Q: What is the starting design, and how does it sit on its target?

The target, a STAS-like domain-containing protein from Morganellaceae: MDYVIKLADFTKTPMGRFISDSKSNSGEAFREEVIIPALNANNSIIINLDDVKFAIGSSFLEESIGGLIRLKGFTEEDIRKRIKIESSNEIYKLLIDKYIKIAEGIRVNKKGSE

The starting nanobody: QVQLQESGGGLVQPGGSLTLSCAASGYTQSEYIMGWFRQAPGKENEGVAAISEDGDRTTYADSVKGRFTISRDNAKDTVYLRMNSLKPEDTAIYYCASVEEDLDDHENKFYWGQGTQVTVSS

The predicted pose of the binder on its target:
């Protein structure tokens, strides 16, 4: 019983990392205003990446998904259990996988240095 | 300037096999995630497969899983798509693509090849 988020309902132009770059199009805004509320209300969600007008920015993807791990207390295990990515573009799936792994490496290294 | 060139397309019978190649120039292909996409007449471009920079991770569209295999030979700056058990529905122009990531900028840039036609017809 998964709740579906459509990126295209948030923005047709998912570009930019931070709200300071774009309040309505940034990965930070998507994470804070859409993803986190959905995760708070649901055990798992599906994020569908289709139907946007332009290529999704790498900084958008890294901030929206990687930022959950880097900044919001999620682990890679949490994300892989609770978020499923749907996309007709297979490159985005590998980019997100890459960003999850990088963010988890950052998280573990911070814990290891304590 | 980045140039991607597909080859290996052609006419094949249903159930047949083809292997597509994508050769890169203007950059070192091993630094980029690479993908194969296709566009059938009257349809939108769709992803077929993608492969990580070192080749150890791959992903496939559900419609081609078990029939298609993406691989890369980084010494030759070439990515391959081996297509088995071809169906008429696989008829399309096939493109290879790479993404130039910019984690400090708002925009990705995709580089696209010119395309190679695959026709599956009896």
């Amino acid at each position: 019983m998964d709740y579906v988020i459509k990126l295209a309902d948030f923005t047709k132009t998912p570009m930019g990392r931070f709200i300071s770059d774009s309040k309505s199009n940034s990965g930070e805004a998507f994470r804070e205003e859409v993803i986190i509320p959905a995760l708070n209300a649901n055990n798992s969600i599906i994020i569908n990446l289709d139907d946007v007008k332009f290529a999704i920015g790498s900084s958008f993807l890294e901030e929206s998904i990687g930022g959950l791990i880097r900044l919001k207390g999620f682990t890679e295990e949490d994300i892989r259990k609770r978020i499923k990515i749907e996309s007709s573009n297979e490159i985005y799936k590998l980019l997100i996988d890459k960003y999850i792994k990088i963010a988890e490496g950052i998280r573990v290294n911070k814990k290891g240095s304590e | 300037q980045v140039q991607l060139q597909e080859s290996g397309g052609g006419l094949v019978q249903p159930g047949g096999s083809l292997t597509l190649s994508c050769a890169a120039s203007g950059y070192t292909q091993s630094e980029y995630i690479m993908g194969w996409f296709r566009q059938a007449p009257g349809k939108e471009n769709e992803g077929v497969a993608a492969i990580s920079e070192d080749g150890d991770r791959t992903t496939y569209a559900d419609s081609v899983k078990g029939r298609f295999t993406i691989s890369r030979d980084n010494a030759k700056d070439t990515v391959y798509l081996r297509m088995n058990s071809l169906k008429p529905e696989d008829t399309a122009i096939y493109y290879c693509a790479s993404v130039e990531e910019d984690l400090d900028d708002h925009e990705n840039k995709f580089y696209w090849g010119q395309g190679t036609q695959v026709t599956v017809s009896s």

A: All structures and binding effects here are computed, not measured. Numbering runs sequentially along each chain, without an antibody scheme.

The nanobody covers a target helix, with Ile33, Phe37, Ala50, Val99 and Phe110 gathered around the hydrophobic patch of target Ile91, Leu94 and Leu95. Binder Glu53 and Glu101 form salt bridges with target Lys98, while CDR3 reaches across to target Ser58 and the loop before it.

Q: The first trial is A50V. Binder Ala50, in CDR2, rests against target Glu90, Ile91 and Leu94. What happens?

A: Predicted affinity decreases sharply. No reliable pose emerges, and the likely reason is that the space fits a methyl group but not a branched side chain.

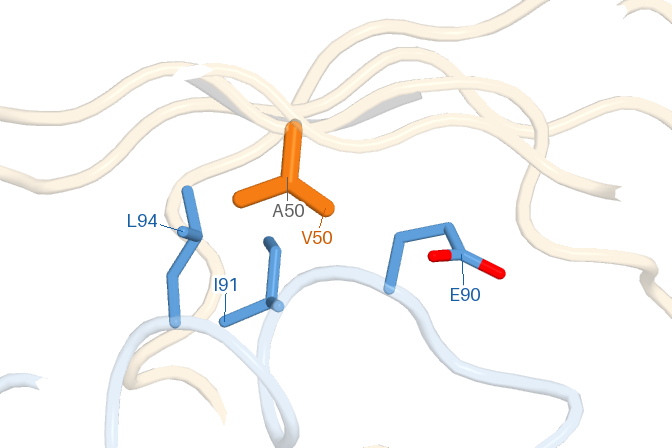
A50V overlaid on the earlier pose by target Glu90, Ile91 and Leu94, with the old side chain gray, the new one orange and target residues blue. Throughout, dashed lines are the polar contacts of just the one model drawn; the text goes by what most predictions agree on, which may be fewer bonds.

Q: Binder Val99, in CDR3, touches target Ile91 and Leu95. What does V99L do?

A: It is expected to hurt. The variant's placement is uncertain, but leucine's longer reach may disturb a close fit.

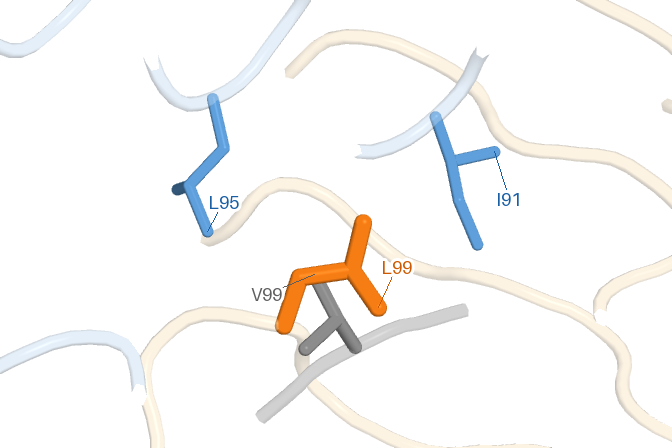
V99L with target Ile91 and Leu95.

Q: And I33L, where the CDR1 isoleucine meets target Ile91, Leu94 and Leu95?

A: That is predicted to be tolerated. Leucine keeps all three contacts, suggesting that either shape covers this part of the patch.

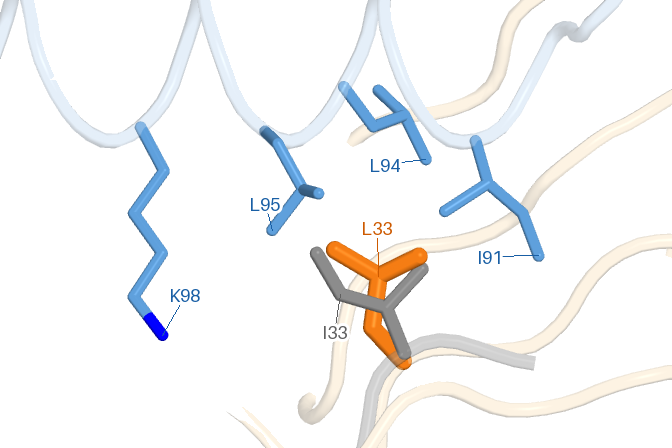
I33L with target Ile91, Leu94, Leu95 and Lys98.

Q: Binder Arg57, in CDR2, pairs with target Asp97 and lies against the like-charged Lys101. How does R57K fare?

A: Predicted affinity is about the same. Lysine loses the salt bridge and the packing but stays near Lys101, so those contacts seem to contribute little overall.

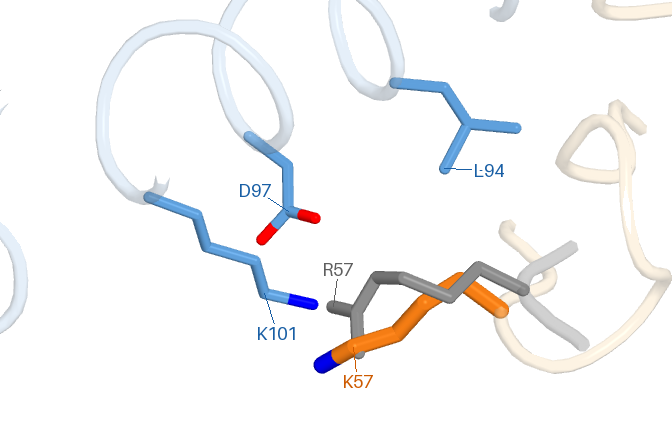
R57K with target Leu94, Asp97 and Lys101.

Q: What about G35D? This CDR1 glycine only grazes target Ile91.

A: The result is a large predicted loss, with no dependable binding arrangement. Aspartate probably forces both bulk and charge against a hydrophobic surface.

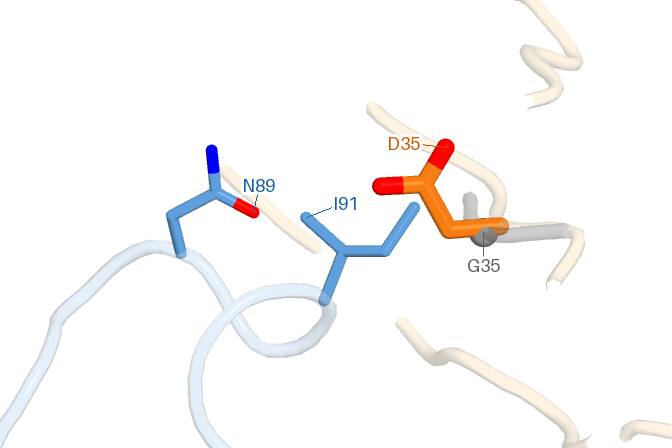
G35D with target Asn89 and Ile91.

Q: Binder Ser52, in CDR2, has slight contact with target Leu94. What comes of S52T?

A: The change is predicted to be damaging, and the pose becomes uncertain. Threonine's branch may fit poorly, though so faint a contact explains little.

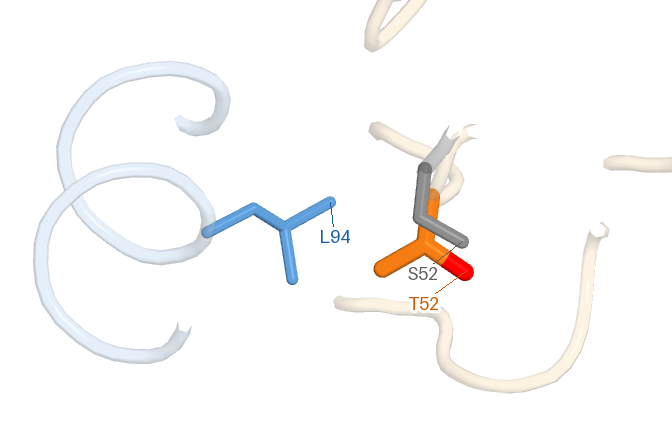
S52T beside target Leu94.

Q: And S52Q, at the same serine by target Leu94?

A: Predicted affinity decreases, again without a settled pose. Glutamine may be too long for the site.

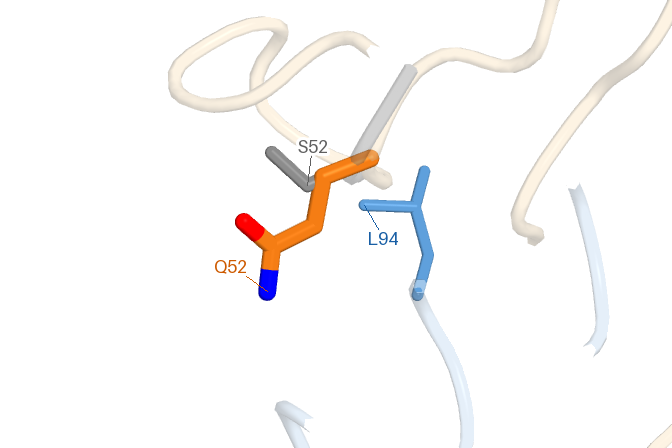
S52Q beside target Leu94.

Q: How about replacing that serine with aspartate, S52D?

A: This is predicted to be tolerated. Aspartate brushes Leu94 as serine does, so the position may accept short polar side chains that do not branch next to the backbone.

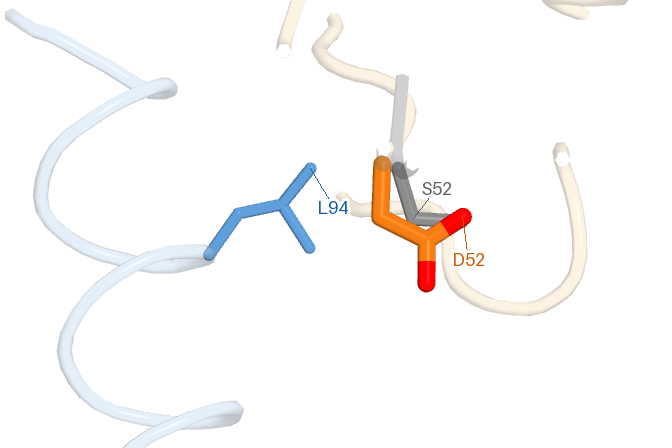
S52D beside target Leu94.

Q: Binder Thr59, in CDR2, hydrogen-bonds to target Glu90 and touches Leu94. What follows from T59W?

A: It is expected to hurt badly. The complex has no convincing arrangement, plausibly because the indole ring is too bulky to lie against the helix.

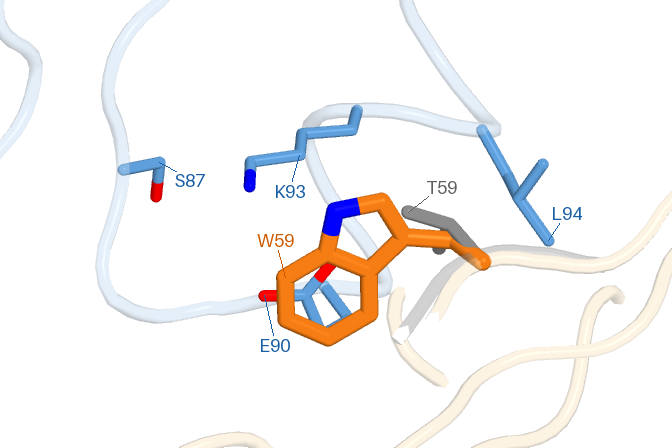
T59W overlaid on the earlier pose by target Ser87, Glu90, Lys93 and Leu94.

Q: What if T59I replaces that threonine and its bond to target Glu90?

A: Predicted affinity holds steady. Isoleucine lies against target Glu90, Lys93 and Leu94, perhaps making up in packing for the lost hydrogen bond. Elsewhere, binder Glu44 comes near the like-charged target Asp51. The starting design remains the running best.

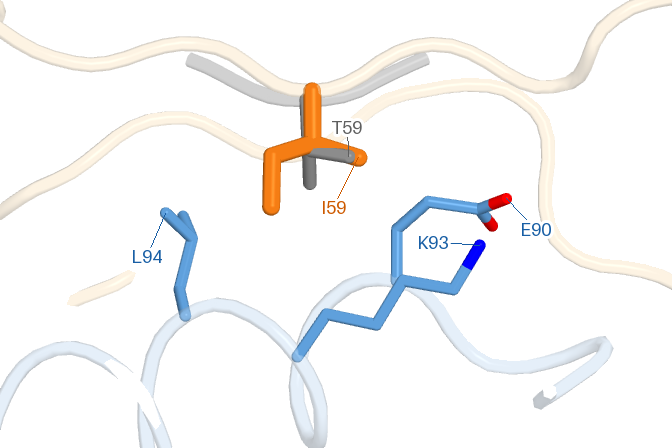
T59I with target Glu90, Lys93 and Leu94.

Q: Binder Asp105, in CDR3, just reaches target Ser59. What is the effect of D105G?

A: It gives a predicted gain and is carried into the running best. Glycine only skims target Met15, Gly16 and Ser59, but its neighbors make new contacts. Binder Asp102 forms a backbone hydrogen bond with target Ser58, and binder Glu107 packs against target Phe54 and bonds to the Ala55 backbone. Glycine's flexibility may let the loop settle closer.

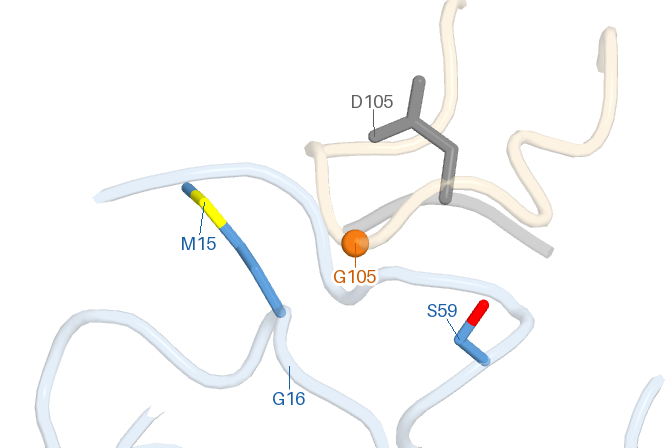
D105G with target Met15, Gly16 and Ser59.

Q: In that design, binder Glu107 lies along target Met15, Phe54 and Ala55, bonding to the last one's backbone. What does E107W do?

A: Predicted affinity falls. Tryptophan keeps only the Met15 contact. Binder Leu103 gains contact with target Tyr99, but binder Asp102 loses its bond to target Ser58. The ring probably cannot reproduce glutamate's slim fit and hydrogen bond.

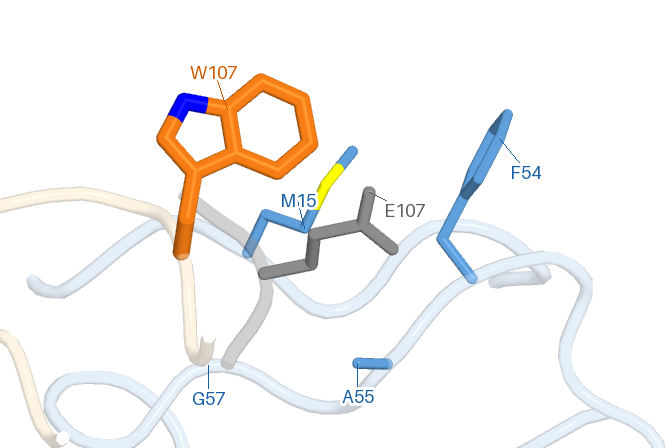
E107W with target Met15, Phe54, Ala55 and Gly57.

Q: And D104G, at a CDR3 aspartate that lightly touches target Ser59?

A: It is expected to hurt. Glycine makes no lasting contact, binder Asp102 and Glu107 lose their bonds to the target backbone, and binder Asn108 leaves target Gly57. In this design, a second consecutive glycine may leave the loop too loose.

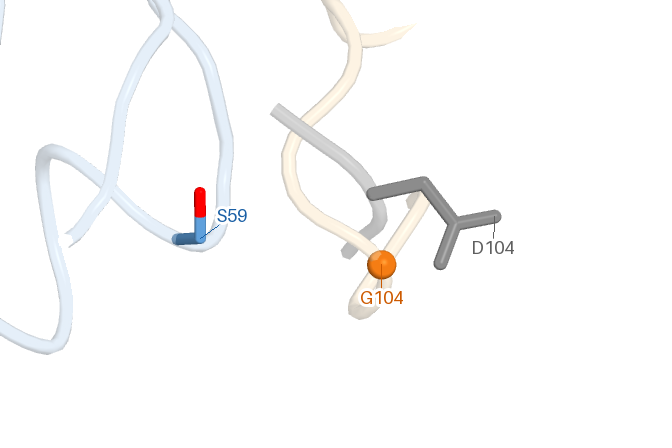
D104G beside target Ser59.

Q: Binder Ala97, at the base of CDR3, is marginally in contact with target Ile91. How does A97Y turn out?

A: It is predicted to be very damaging. Tyrosine packs against Ile91, but binder Phe37 loses its own contact there, and binder Asp102 and Glu107 lose their bonds to the target backbone. The ring seems to crowd the core and shift the loop.

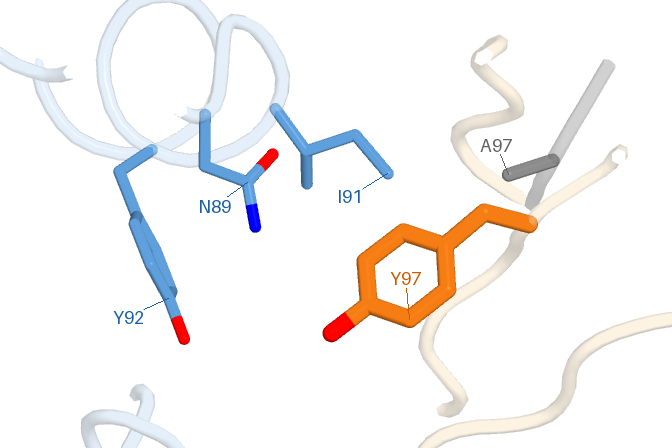
A97Y with target Asn89, Ile91 and Tyr92.

Q: Binder Leu103, in CDR3, now packs against target Ser58 and makes a backbone hydrogen bond to Ser59. What about L103F?

A: Predicted affinity increases greatly, and the change joins D105G in the running best. Phenylalanine keeps both contacts and adds target Tyr99, while binder Asn108 gains packing against target Ile56. Leucine also reaches Tyr99 in some designs, so the advantage probably lies in how the broad, flat ring fills this site and steadies the loop.

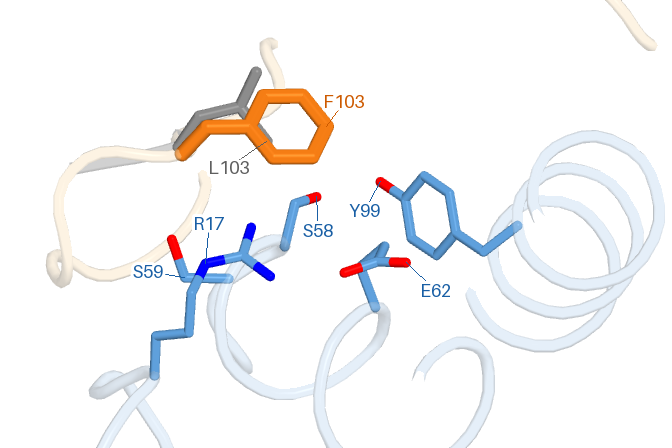
L103F with target Arg17, Ser58, Ser59, Glu62 and Tyr99.

Q: With Phe103 in place, binder Asp104 still grazes target Ser59. What does D104G do here?

A: This time it is predicted to be tolerated, and glycine retains the faint contact. Phe103 may anchor the loop well enough to offset the added flexibility, so a change's effect can depend on its neighbors. The running best keeps Asp104.

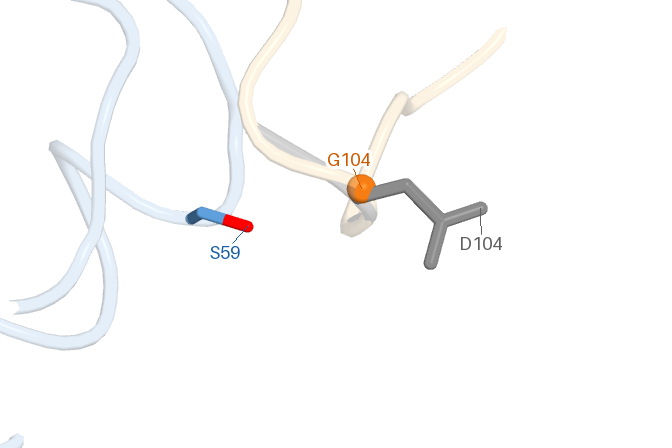
D104G in the Phe103 design, beside target Ser59.

Q: Binder Phe103 sits against target Ser58 and Tyr99, its backbone bonded to Ser59. What happens with F103K?

A: There is a steep predicted loss. Lysine manages only a glancing contact with Ser59, and binder Asp102 loses its backbone bonds to target Ser58 and Ser59, although binder Arg57 gains packing on target Asp97. A flexible, charged chain seems a poor substitute for a hydrophobic anchor.

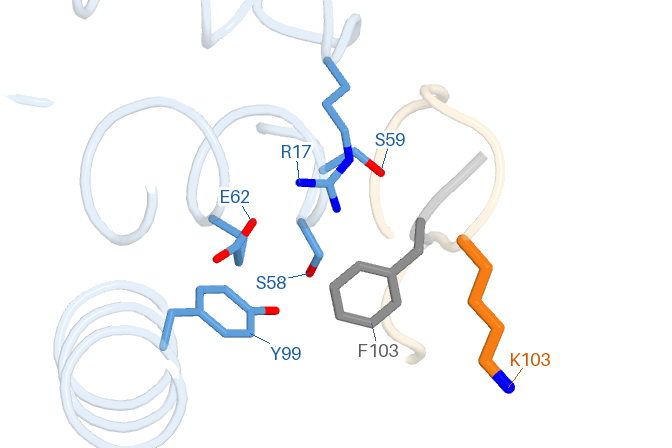
F103K with target Arg17, Ser58, Ser59, Glu62 and Tyr99.

Q: Binder Asn108, in CDR3, lies along target Ile56, Gly57 and Ser58, hydrogen-bonding to both backbone and side chain in that stretch. How does N108Y fare?

A: It is expected to hurt greatly. Tyrosine touches target Gly57, Ser58, Leu61, Tyr92 and Leu95 and bonds to Tyr99, and binder Arg57 gains packing on target Asp97. Yet asparagine's hydrogen bonds disappear, along with binder Asp102's backbone bonds and binder Glu101's contact with target Leu95. Broader packing apparently cannot replace a precise polar network.

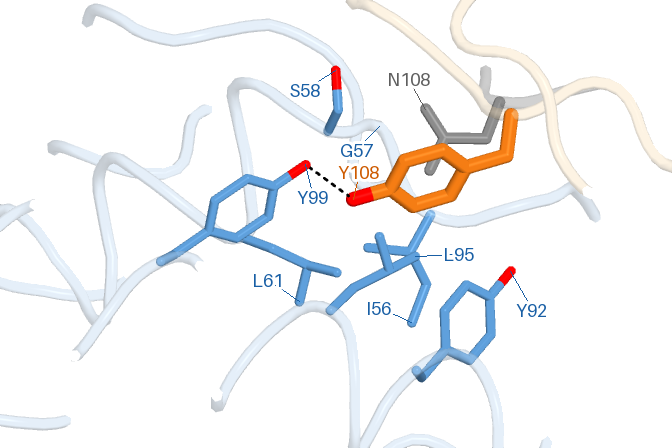
N108Y with target Ile56, Gly57, Ser58, Leu61, Tyr92, Leu95 and Tyr99.

Q: Binder Glu101, in CDR3, packs against target Ser58 and Leu95, pairs with Lys98 and hydrogen-bonds to Tyr99. What does E101L do?

A: Predicted affinity drops sharply, and no trustworthy pose remains. Leucine can form neither the salt bridge nor the hydrogen bond, which probably accounts for the loss.

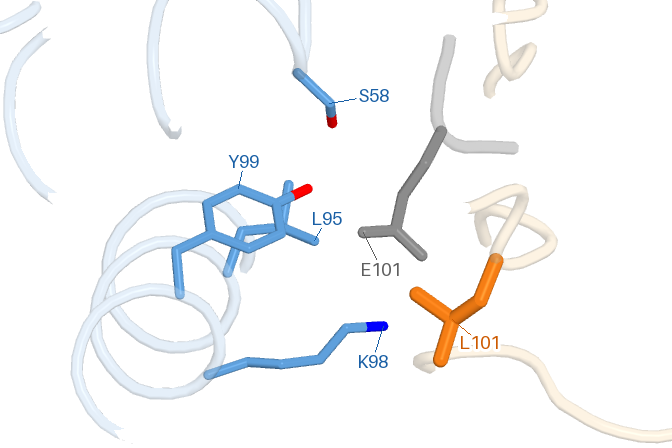
E101L overlaid on the earlier pose by target Ser58, Leu95, Lys98 and Tyr99.

Q: Which design is best overall?

A: The one with L103F+D105G, which has a confidently modelled interface and a large predicted gain over the start.

Its sequence: QVQLQESGGGLVQPGGSLTLSCAASGYTQSEYIMGWFRQAPGKENEGVAAISEDGDRTTYADSVKGRFTISRDNAKDTVYLRMNSLKPEDTAIYYCASVEEDFDGHENKFYWGQGTQVTVSS

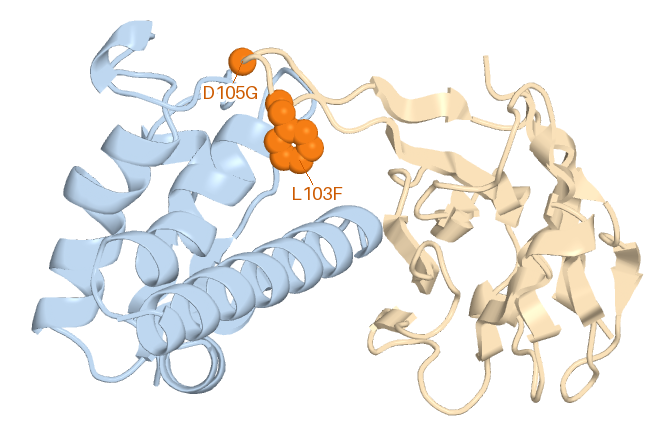
The final complex, with the target pale blue, the binder pale orange and the side chains changed by L103F+D105G as orange spheres.

Q: What does this target want from a binder?

A: The predictions favor a snug hydrophobic fit around target Ile91, Leu94 and Leu95. On the binder, that means keeping Gly35, Ala50 and Ala97 small, valine at 99 and isoleucine or leucine at 33, alongside Phe37 and Phe110. The rim is more forgiving: binder position 52 takes serine or aspartate, 57 arginine or lysine, and 59 threonine or isoleucine.

They also favor a CDR3 that lies closely along target residues 54 to 59. Both predicted gains arise here, from an aromatic ring at binder position 103 against target Ser58 and Tyr99, and a glycine at 105 that seems to let the loop settle. Binder Glu101 supplies the charge for target Lys98, while Asp102, Glu107 and Asn108 hydrogen-bond to the target backbone.

The predictions argue against extra bulk or charge in the core, threonine or glutamine at binder position 52, tryptophan at 59, lysine at 103, and glycine at 104 unless Phe103 is present. They also disfavor trading the polar side chains at 101, 107 and 108 for hydrophobic or aromatic ones, even when the replacement touches more of the target.